The target is a CARD domain-containing protein from Patella caerulea.

Target sequence: MQKQSSERIPDEHMAILQPHHDYMLDKIDPEPIVHSMFSKEIFSLDDKEQVLKADNRRNKMVIFLKLLYRSGSNAYPVFYEALENSGYVEMIKLFDDQDKQNRTSEPTFDLK

Starting nanobody, numbered sequentially along the chain: EVQLVESGGGLVQAGGSLRLSCVASGITDSLFFMAWYRQPPGNERDWVATIFDESTFYADSVKGRFTVSRDNAKNTLYLQMNSLEPEDTATYYCWDPLEDIWGQGTLVTVSS

Predicted structure:
């Protein structure tokens, strides 16, 4: 299902992702992940091809995250599952810890 | 191509205020996702504040004292810094995470 116009990732999910943006650039190979994003209809075929044609892993991840942040409310859950299925255990732990921190105390982010 | 230029740094007494500016040229995304980082002398670069769409996020150490904002007509990101403390002494950088572009930095020195 295509997202509606003006969609972007919800603040709740951004509060989990943003603190780890640099880590994701440094550590994740987006190639297997982007296939899941396409098959679950988060990314279009054009989006997938933009990611795959970049010249190196980091640049692929730059494009990937750009697309992810402009995707709707299903983007984070699908991304999380794709990371989990690809064995990114440390990334999943970072997300889980961040989510727990955000829920049990006032986050460092202002979510008004 | 995106270029970021910070300005507004300088020497200020503790308790004072400064407003930093980051002028973006070649912007493709209207400052949708921008961040401020700082690097204290002899230390690693630390996250300060983020603006993402209509939402703002702050590190605990600056929450309530710093305000990030933008003016899309001028392609300029701002950091209003109030109640400055000597611990705020650092080179401040703006960052466009979606383009992975950093500015050159502007030095802020807070004297006691």
């Amino acid at each position: 299902m295509q997202k509606q116009s003006s969609e972007r990732i919800p603040d709740e999910h951004m509060a989990i992702l943003q603190p780890h943006h640099d880590y994701m650039l440094d550590k994740i190979d987006p190639e297997p992940i982007v296939h899941s994003m396409f098959s679950k209809e988060i990314f279009s075929l054009d989006d997938k091809e933009q990611v795959l044609k970049a010249d190196n892993r980091r640049n692929k991840m730059v494009i990937f995250l750009k697309l992810l942040y402009r995707s709707g409310s299903n983007a984070y859950p699908v991304f999380y599952e794709a990371l989990e299925n690809s064995g990114y255990v440390e990334m999943i732990k970072l997300f889980d810890d961040q989510d727990k921190q955000n829920r049990t105390s006032e986050p460092t982010f202002d979510l008004k | 191509e995106v270029q970021l230029v910070e300005s507004g740094g300088g020497l200020v007494q503790a308790g004072g205020s400064l407003r930093l500016s980051c002028v973006a040229s070649g912007i493709t995304d209207s400052l949708f996702f921008m961040a401020w980082y700082r690097q204290p002398p002899g230390n690693e670069r630390d996250w300060v504040a983020t603006i993402f769409d209509e939402s703002t996020f702050y590190a605990d150490s600056v929450k309530g004292r710093f305000t990030v904002s933008r003016d899309n007509a001028k392609n300029t990101l701002y950091l209003q810094m109030n109640s400055l403390e000597p611990e705020d002494t650092a080179t401040y950088y703006c960052w466009d995470p979606l383009e992975d572009i950093w500015g050159q930095g502007t030095l802020v020195t807070v004297s006691s």

None of these binders has been made or tested; all structures and binding effects are predictions.

## Round 1: F57W+Y58N+W95K

Against the parent, meaning the best design so far, F57W+Y58N+W95K is predicted to give a poorer binder. In the parent, Phe57 of CDR2 rests on the target's Met14 and Ala15, Trp95 of CDR3 lies against its His21 and Asp22, and Tyr58 has no lasting contact. The variant cannot be placed reliably. Enlarging one packing ring and replacing another with a charged chain could each be costly, but their effects cannot be separated.

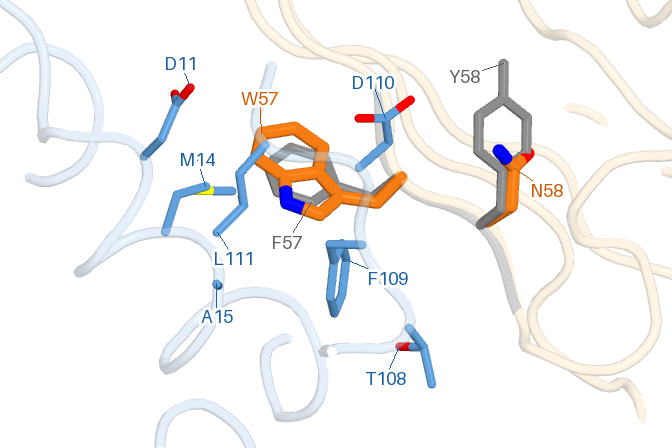
F57W and Y58N on the parent's pose near the target's Met14, Ala15 and Phe109, with old side chains gray, new ones orange and target residues blue. These views use one predicted model apiece and draw its polar contacts as dashes; a bond that most other predictions lack is treated as absent in the text.

## Round 2: T28L+F52L+D100N

If T28L+F52L+D100N is applied, predicted binding goes down steeply. The binder's Phe52, in CDR2, covers the target's Arg8, Ile9, Met14 and Tyr69, while Asp100 in CDR3 forms a salt bridge with the target's Arg58. Thr28 in CDR1 has no stable partner. Leucine offers less surface than phenylalanine and asparagine lacks aspartate's charge, but with no dependable pose, both explanations remain guesses.

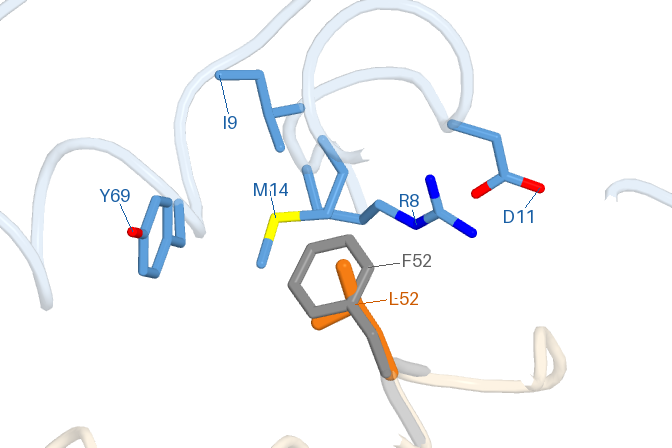
F52L on the parent's pose, beside the target's Arg8, Ile9, Met14 and Tyr69.

## Round 3: F32Y

Modelled binding after F32Y moves upward, and this variant becomes the parent. Phe32 in CDR1 leans on the target's Arg8, whereas tyrosine only grazes it. Elsewhere, the binder's Trp95 gains packing against the target's Leu25. The added hydroxyl may suit a position at the polar edge of the interface, though the local contacts do not explain the gain.

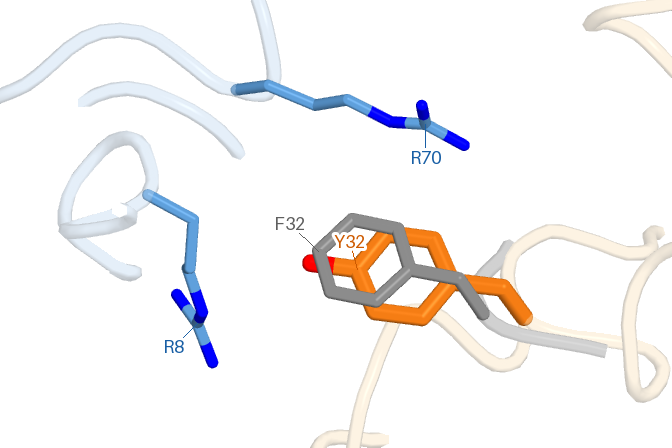
F32Y with the target's Arg8 and Arg70.

## Round 4: D29N+S55F+Y58L

Compared with the parent, D29N+S55F+Y58L is predicted to leave a much poorer binder. Asp29 in CDR1 pairs with the target's Arg70, and Ser55 in CDR2 hydrogen-bonds to its Arg8 and Asp11; the binder's Tyr58 still lacks a partner. No convincing pose emerges. Plausibly, the lost charge and a bulky ring in place of a small hydroxyl both undermine polar contacts.

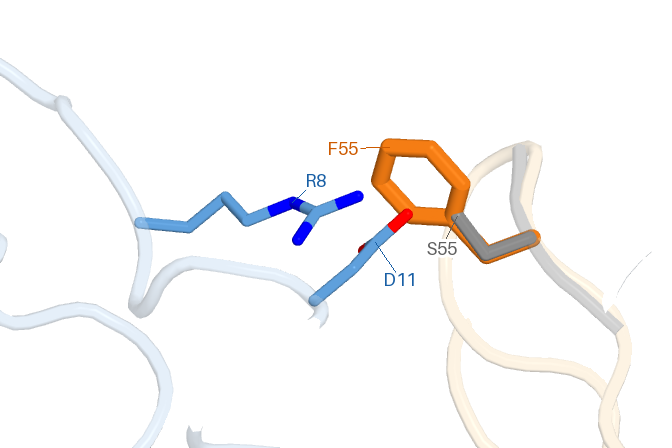
S55F on the parent's pose, next to the target's Arg8 and Asp11.

## Round 5: F52I+D53W+P97Y

With F52I+D53W+P97Y, binding is expected to fall sharply. Beside the binder's Phe52, Asp53 packs against the target's Arg8 and forms a salt bridge with it. Pro97 in CDR3 contacts the target's His21 through packing and a backbone hydrogen bond. The variant's placement is uncertain. Tryptophan cannot supply the charge pairing, and tyrosine gives up proline's rigidity, but no single mutation can be blamed.

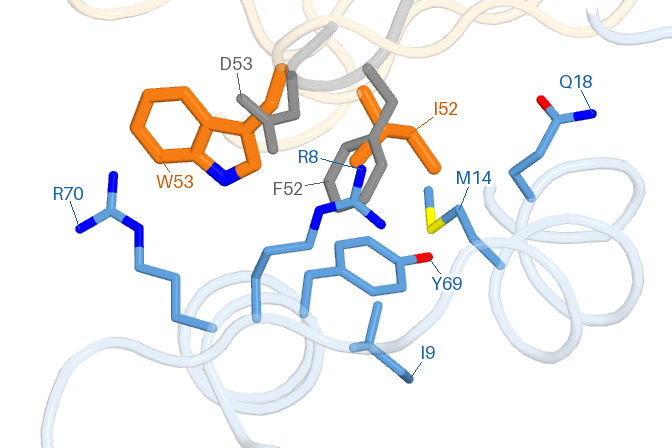
F52I and D53W on the parent's pose, near the target's Arg8, Ile9, Met14 and Tyr69.

## Round 6: S55A

Per the model, binding after S55A moves far downward. The binder's Ser55 hydrogen-bonds to the target's Arg8 and Asp11; alanine merely brushes Asp11, and the pose shifts. Because the mutation removes only a hydroxyl, it is an unusually clean test. It suggests that these hydrogen bonds help anchor CDR2, and that small size alone is not enough here.

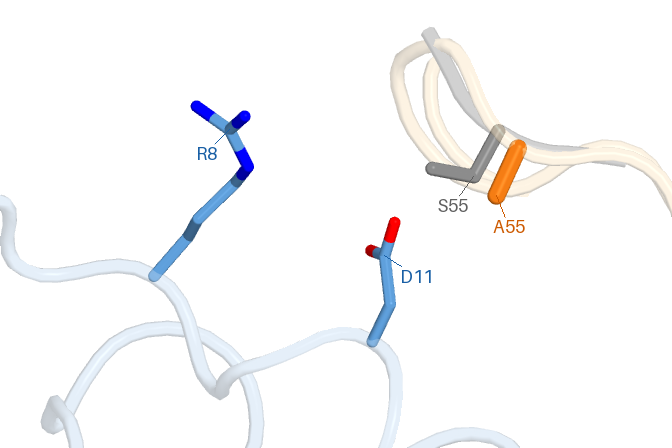
S55A beside the target's Arg8 and Asp11.

## Round 7: D53N+T56S+F57M

Against the parent, D53N+T56S+F57M is predicted to produce a far poorer binder. All of these lie in CDR2. Asn53 loses the salt bridge to the target's Arg8 and hardly reaches Asp11. Met57 keeps the target's Ala15 but lets go of Met14, and position 56 stays unengaged. The binder's Tyr32 takes up packing on Arg8 as Phe52 loses it. Both the missing charge and the thinner packing may contribute.

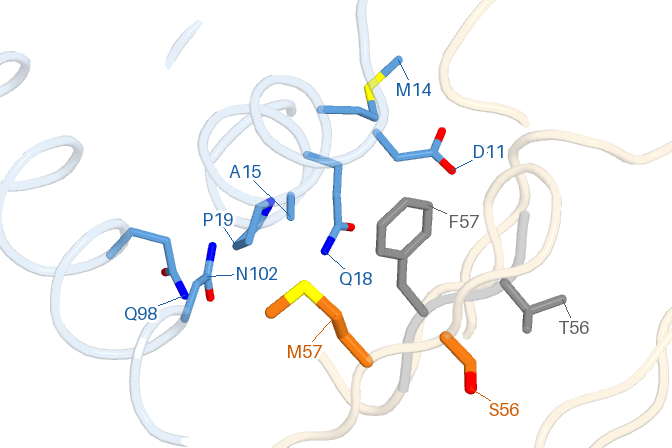
F57M and T56S with the target's Asp11, Met14, Ala15 and Gln18.

## Round 8: F52Q+T56F+Y58R

If F52Q+T56F+Y58R is applied, computed binding goes up, and these CDR2 mutations are carried forward. Gln52 trades broad aromatic packing for hydrogen bonds to the target's Asp11 and Ile9 backbone, while still touching Met14. Phe56 reaches the target's Phe109, where threonine had no partner. The binder's Arg58, like the tyrosine before it, makes no persistent contact.

The pose shifts and recruits the framework: the binder's Tyr37 hydrogen-bonds to the target's Gln18 backbone, Arg45 pairs with Asp22, and Lys63 bonds to the Glu106 backbone. In exchange, the binder's Trp95 leaves the target's Asp22 and Leu25, and Pro97 loses its hydrogen bond to His21. The new arrangement seems to outweigh those losses, with credit belonging to the combination.

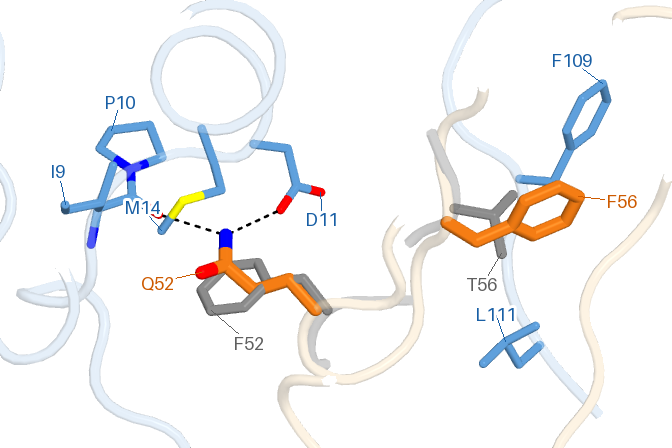
F52Q and T56F, with the old binder laid onto the new pose, near the target's Ile9, Asp11, Met14 and Phe109.

## Round 9: Q52Y

Modelled binding after Q52Y moves sharply downward. Tyrosine keeps the contacts with the target's Met14 and Ile9 backbone and adds Arg8 and Tyr69, but drops the hydrogen bond to Asp11. In CDR3, Trp95 loses the target's Tyr69, and Leu98 exchanges Arg70 for Lys66. The cost may lie in this wider rearrangement, so a well-connected side chain need not mean a better interface.

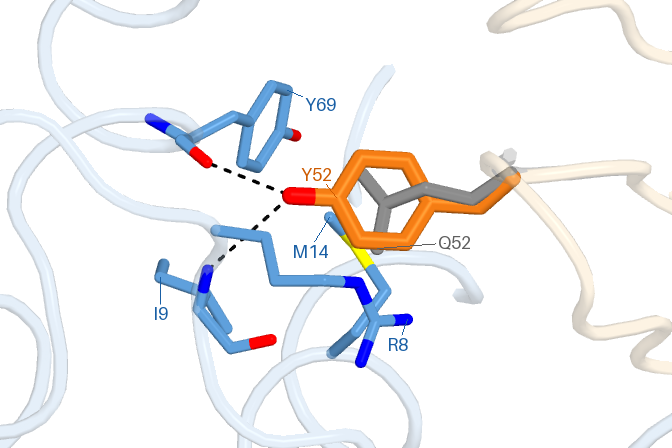
Q52Y, with the old binder laid onto the new pose, beside the target's Arg8, Ile9, Met14 and Tyr69.

## Round 10: A35G

Relative to the parent, A35G is predicted to leave a much poorer binder. Ala35, at the end of CDR1, only just reaches the target's Gln18, and glycine has no lasting contact. The pose shifts: the binder's Gln52 loses its hydrogen bonds to the target's Ile9 and Asp11, Trp95 leaves Tyr69, and Leu98 picks up Lys66. Alanine's methyl group probably supports the nanobody's binding face, which flexible glycine does less well.

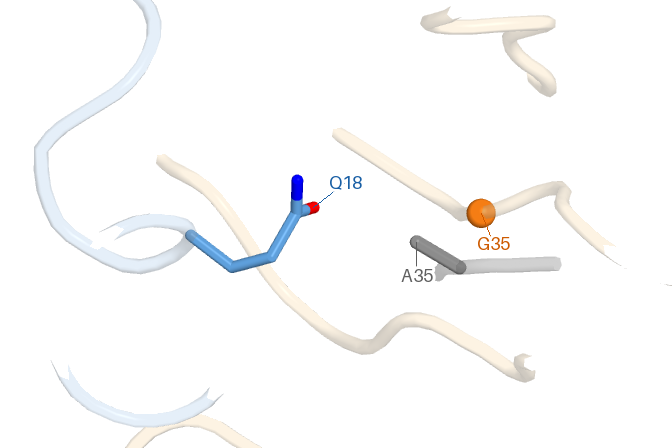
A35G near the target's Gln18.

## Round 11: R58Y

When R58Y restores the original residue, predicted binding drops steeply, and the variant has no trustworthy pose. The binder's Arg58 shows no consistent contact in this parent, so direct contacts do not explain the loss. Its positive charge may favor the nearby acidic Glu106 of the target. The reversal does indicate that arginine matters alongside the binder's Gln52 and Phe56.

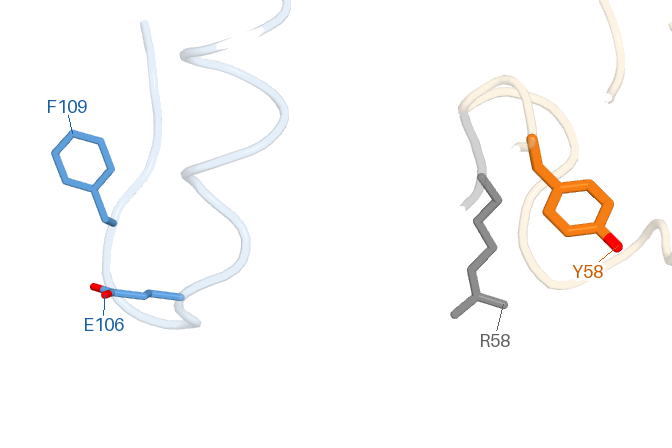
R58Y beside the target's Glu106 and Phe109.

## Round 12: F57I

Per the model, binding after F57I moves upward, making this the new parent. Isoleucine sits against the same target residues as phenylalanine: Asp11, Met14 and Ala15. Elsewhere, the binder's Glu99 loses a salt bridge to the target's Arg70, so added contacts do not account for the gain. A compact, branched side chain may simply fit this helical surface better.

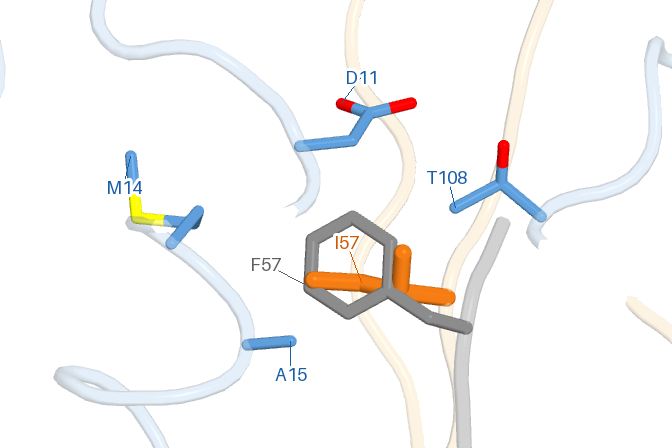
F57I against the target's Asp11, Met14 and Ala15.

## Round 13: D100N

Against the parent, D100N is predicted to give a far poorer binder. The binder's Asp100 lies against the target's Lys66, whereas asparagine only skims Val62. The binder's Lys63 also loses its packing on the target's Ser105. Aspartate and asparagine are nearly the same shape, so attraction to the positive lysine is the likely difference, even without a defined salt bridge.

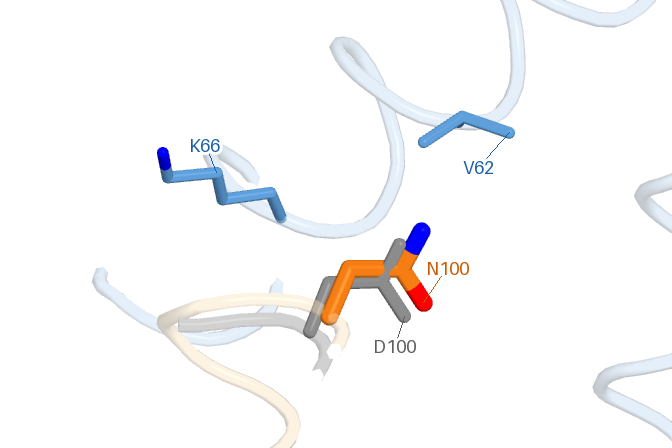
D100N with the target's Val62 and Lys66.

## Round 14: Q52Y

If Q52Y is applied to this parent, which now carries Ile57, predicted binding stays about flat, and Gln52 is retained. Tyrosine preserves the bond to the target's Ile9 backbone and packs against Ile9, Asp11 and Met14, giving up Arg8 and the Asp11 hydrogen bond. The binder's Phe33 gains packing on the target's Gln18 and Arg45 on Asp22, though Arg45 also nears the like-charged target Arg58. The binder's Tyr37 loses its bond to Gln18, and Ile57 leaves Asp11 and Met14.

These changes apparently balance. The contrast with round 9 suggests that the smaller neighbor at position 57 lets the binder accommodate tyrosine.

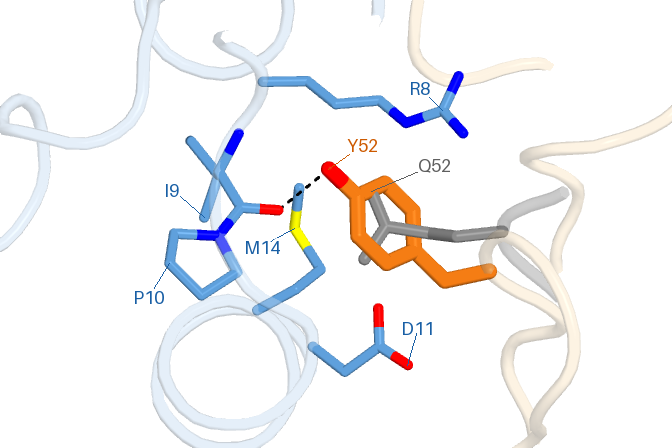
Q52Y among the target's Arg8, Ile9, Asp11 and Met14.

## Round 15: T50S+D53P+E54D

Computed binding after T50S+D53P+E54D moves far downward. In CDR2, Ser50 keeps threonine's hydrogen bond to the target's Gln18 but not its packing. Pro53 rests on the target's Asp11 instead of pairing with Arg8. Asp54 scarcely contacts the target's Thr108, whereas Glu54 makes a backbone hydrogen bond with Leu111. The pose shifts, with the binder's Phe33 leaving Tyr69 for Arg8, Asp11 and Gln18. Proline may distort the loop, but several contacts vanish together.

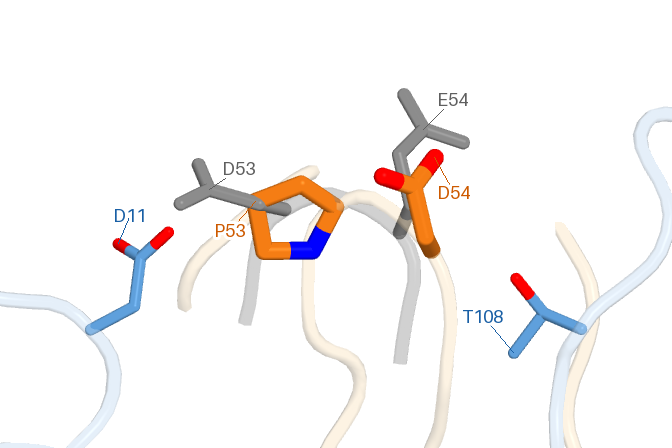
D53P and E54D, with the old binder laid onto the new pose, near the target's Asp11 and Thr108.

## Round 16: T50I

Compared with the parent, T50I is predicted to leave a much poorer binder. The binder's Thr50 both packs against the target's Gln18 and hydrogen-bonds to it. With isoleucine, no reliable pose is found. Isoleucine keeps the branching but is larger and has no hydroxyl, so it probably crowds the glutamine while denying it a polar partner.

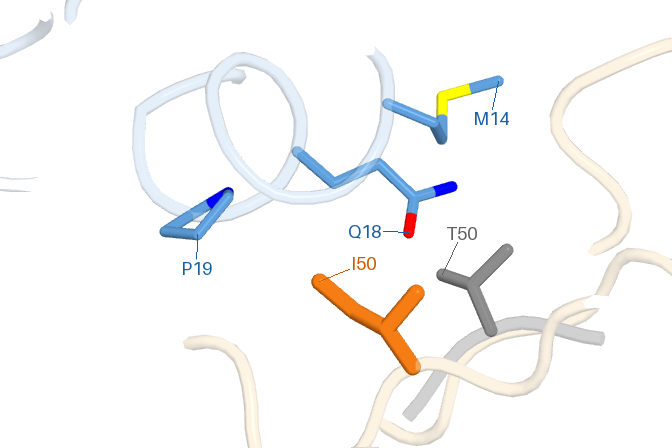
T50I near the target's Met14, Gln18 and Pro19.

## What the predictions favor

The best design carries F32Y+F52Q+T56F+F57I+Y58R. It is predicted to bind far better than the starting nanobody, and its interface is modelled with confidence.

Best design: EVQLVESGGGLVQAGGSLRLSCVASGITDSLYFMAWYRQPPGNERDWVATIQDESFIRADSVKGRFTVSRDNAKNTLYLQMNSLEPEDTATYYCWDPLEDIWGQGTLVTVSS

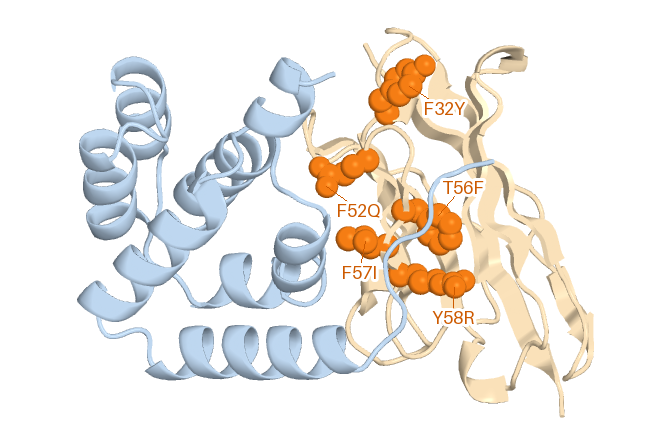
The whole final complex, with the target pale blue, the binder pale orange and side chains that differ from the start as orange spheres.

The predictions favor a CDR2 that meets the target's Arg8, Asp11 and Gln18 with polar groups: aspartate at binder position 53, small hydroxyl side chains at 50 and 55, and glutamine at 52, where tyrosine is tolerated alongside Ile57. Compact, hydrophobic Ile57 suits the target's Met14 and Ala15.

The target's tail offers another foothold. In the best design, the binder's aromatic Phe56 lies on Phe109 and Leu111, Glu54 and Phe56 bond backbone to backbone with that segment, and Arg58 now pairs with Glu106. The binder's Phe33, Trp95, Pro97 and Leu98 gather around the target's Tyr69, while acidic Asp100 meets Lys66. Framework residues Tyr37, Arg45 and Trp47 engage the target's Gln18, Pro19 and Asp22, and Tyr32 is favored for less evident reasons.

The predictions argue against removing the hydroxyl at binder position 50 or 55, neutralizing Asp100, putting glycine at 35 or returning Arg58 to tyrosine. Replacing Asp53 also looks risky, although that evidence comes only from combined mutations.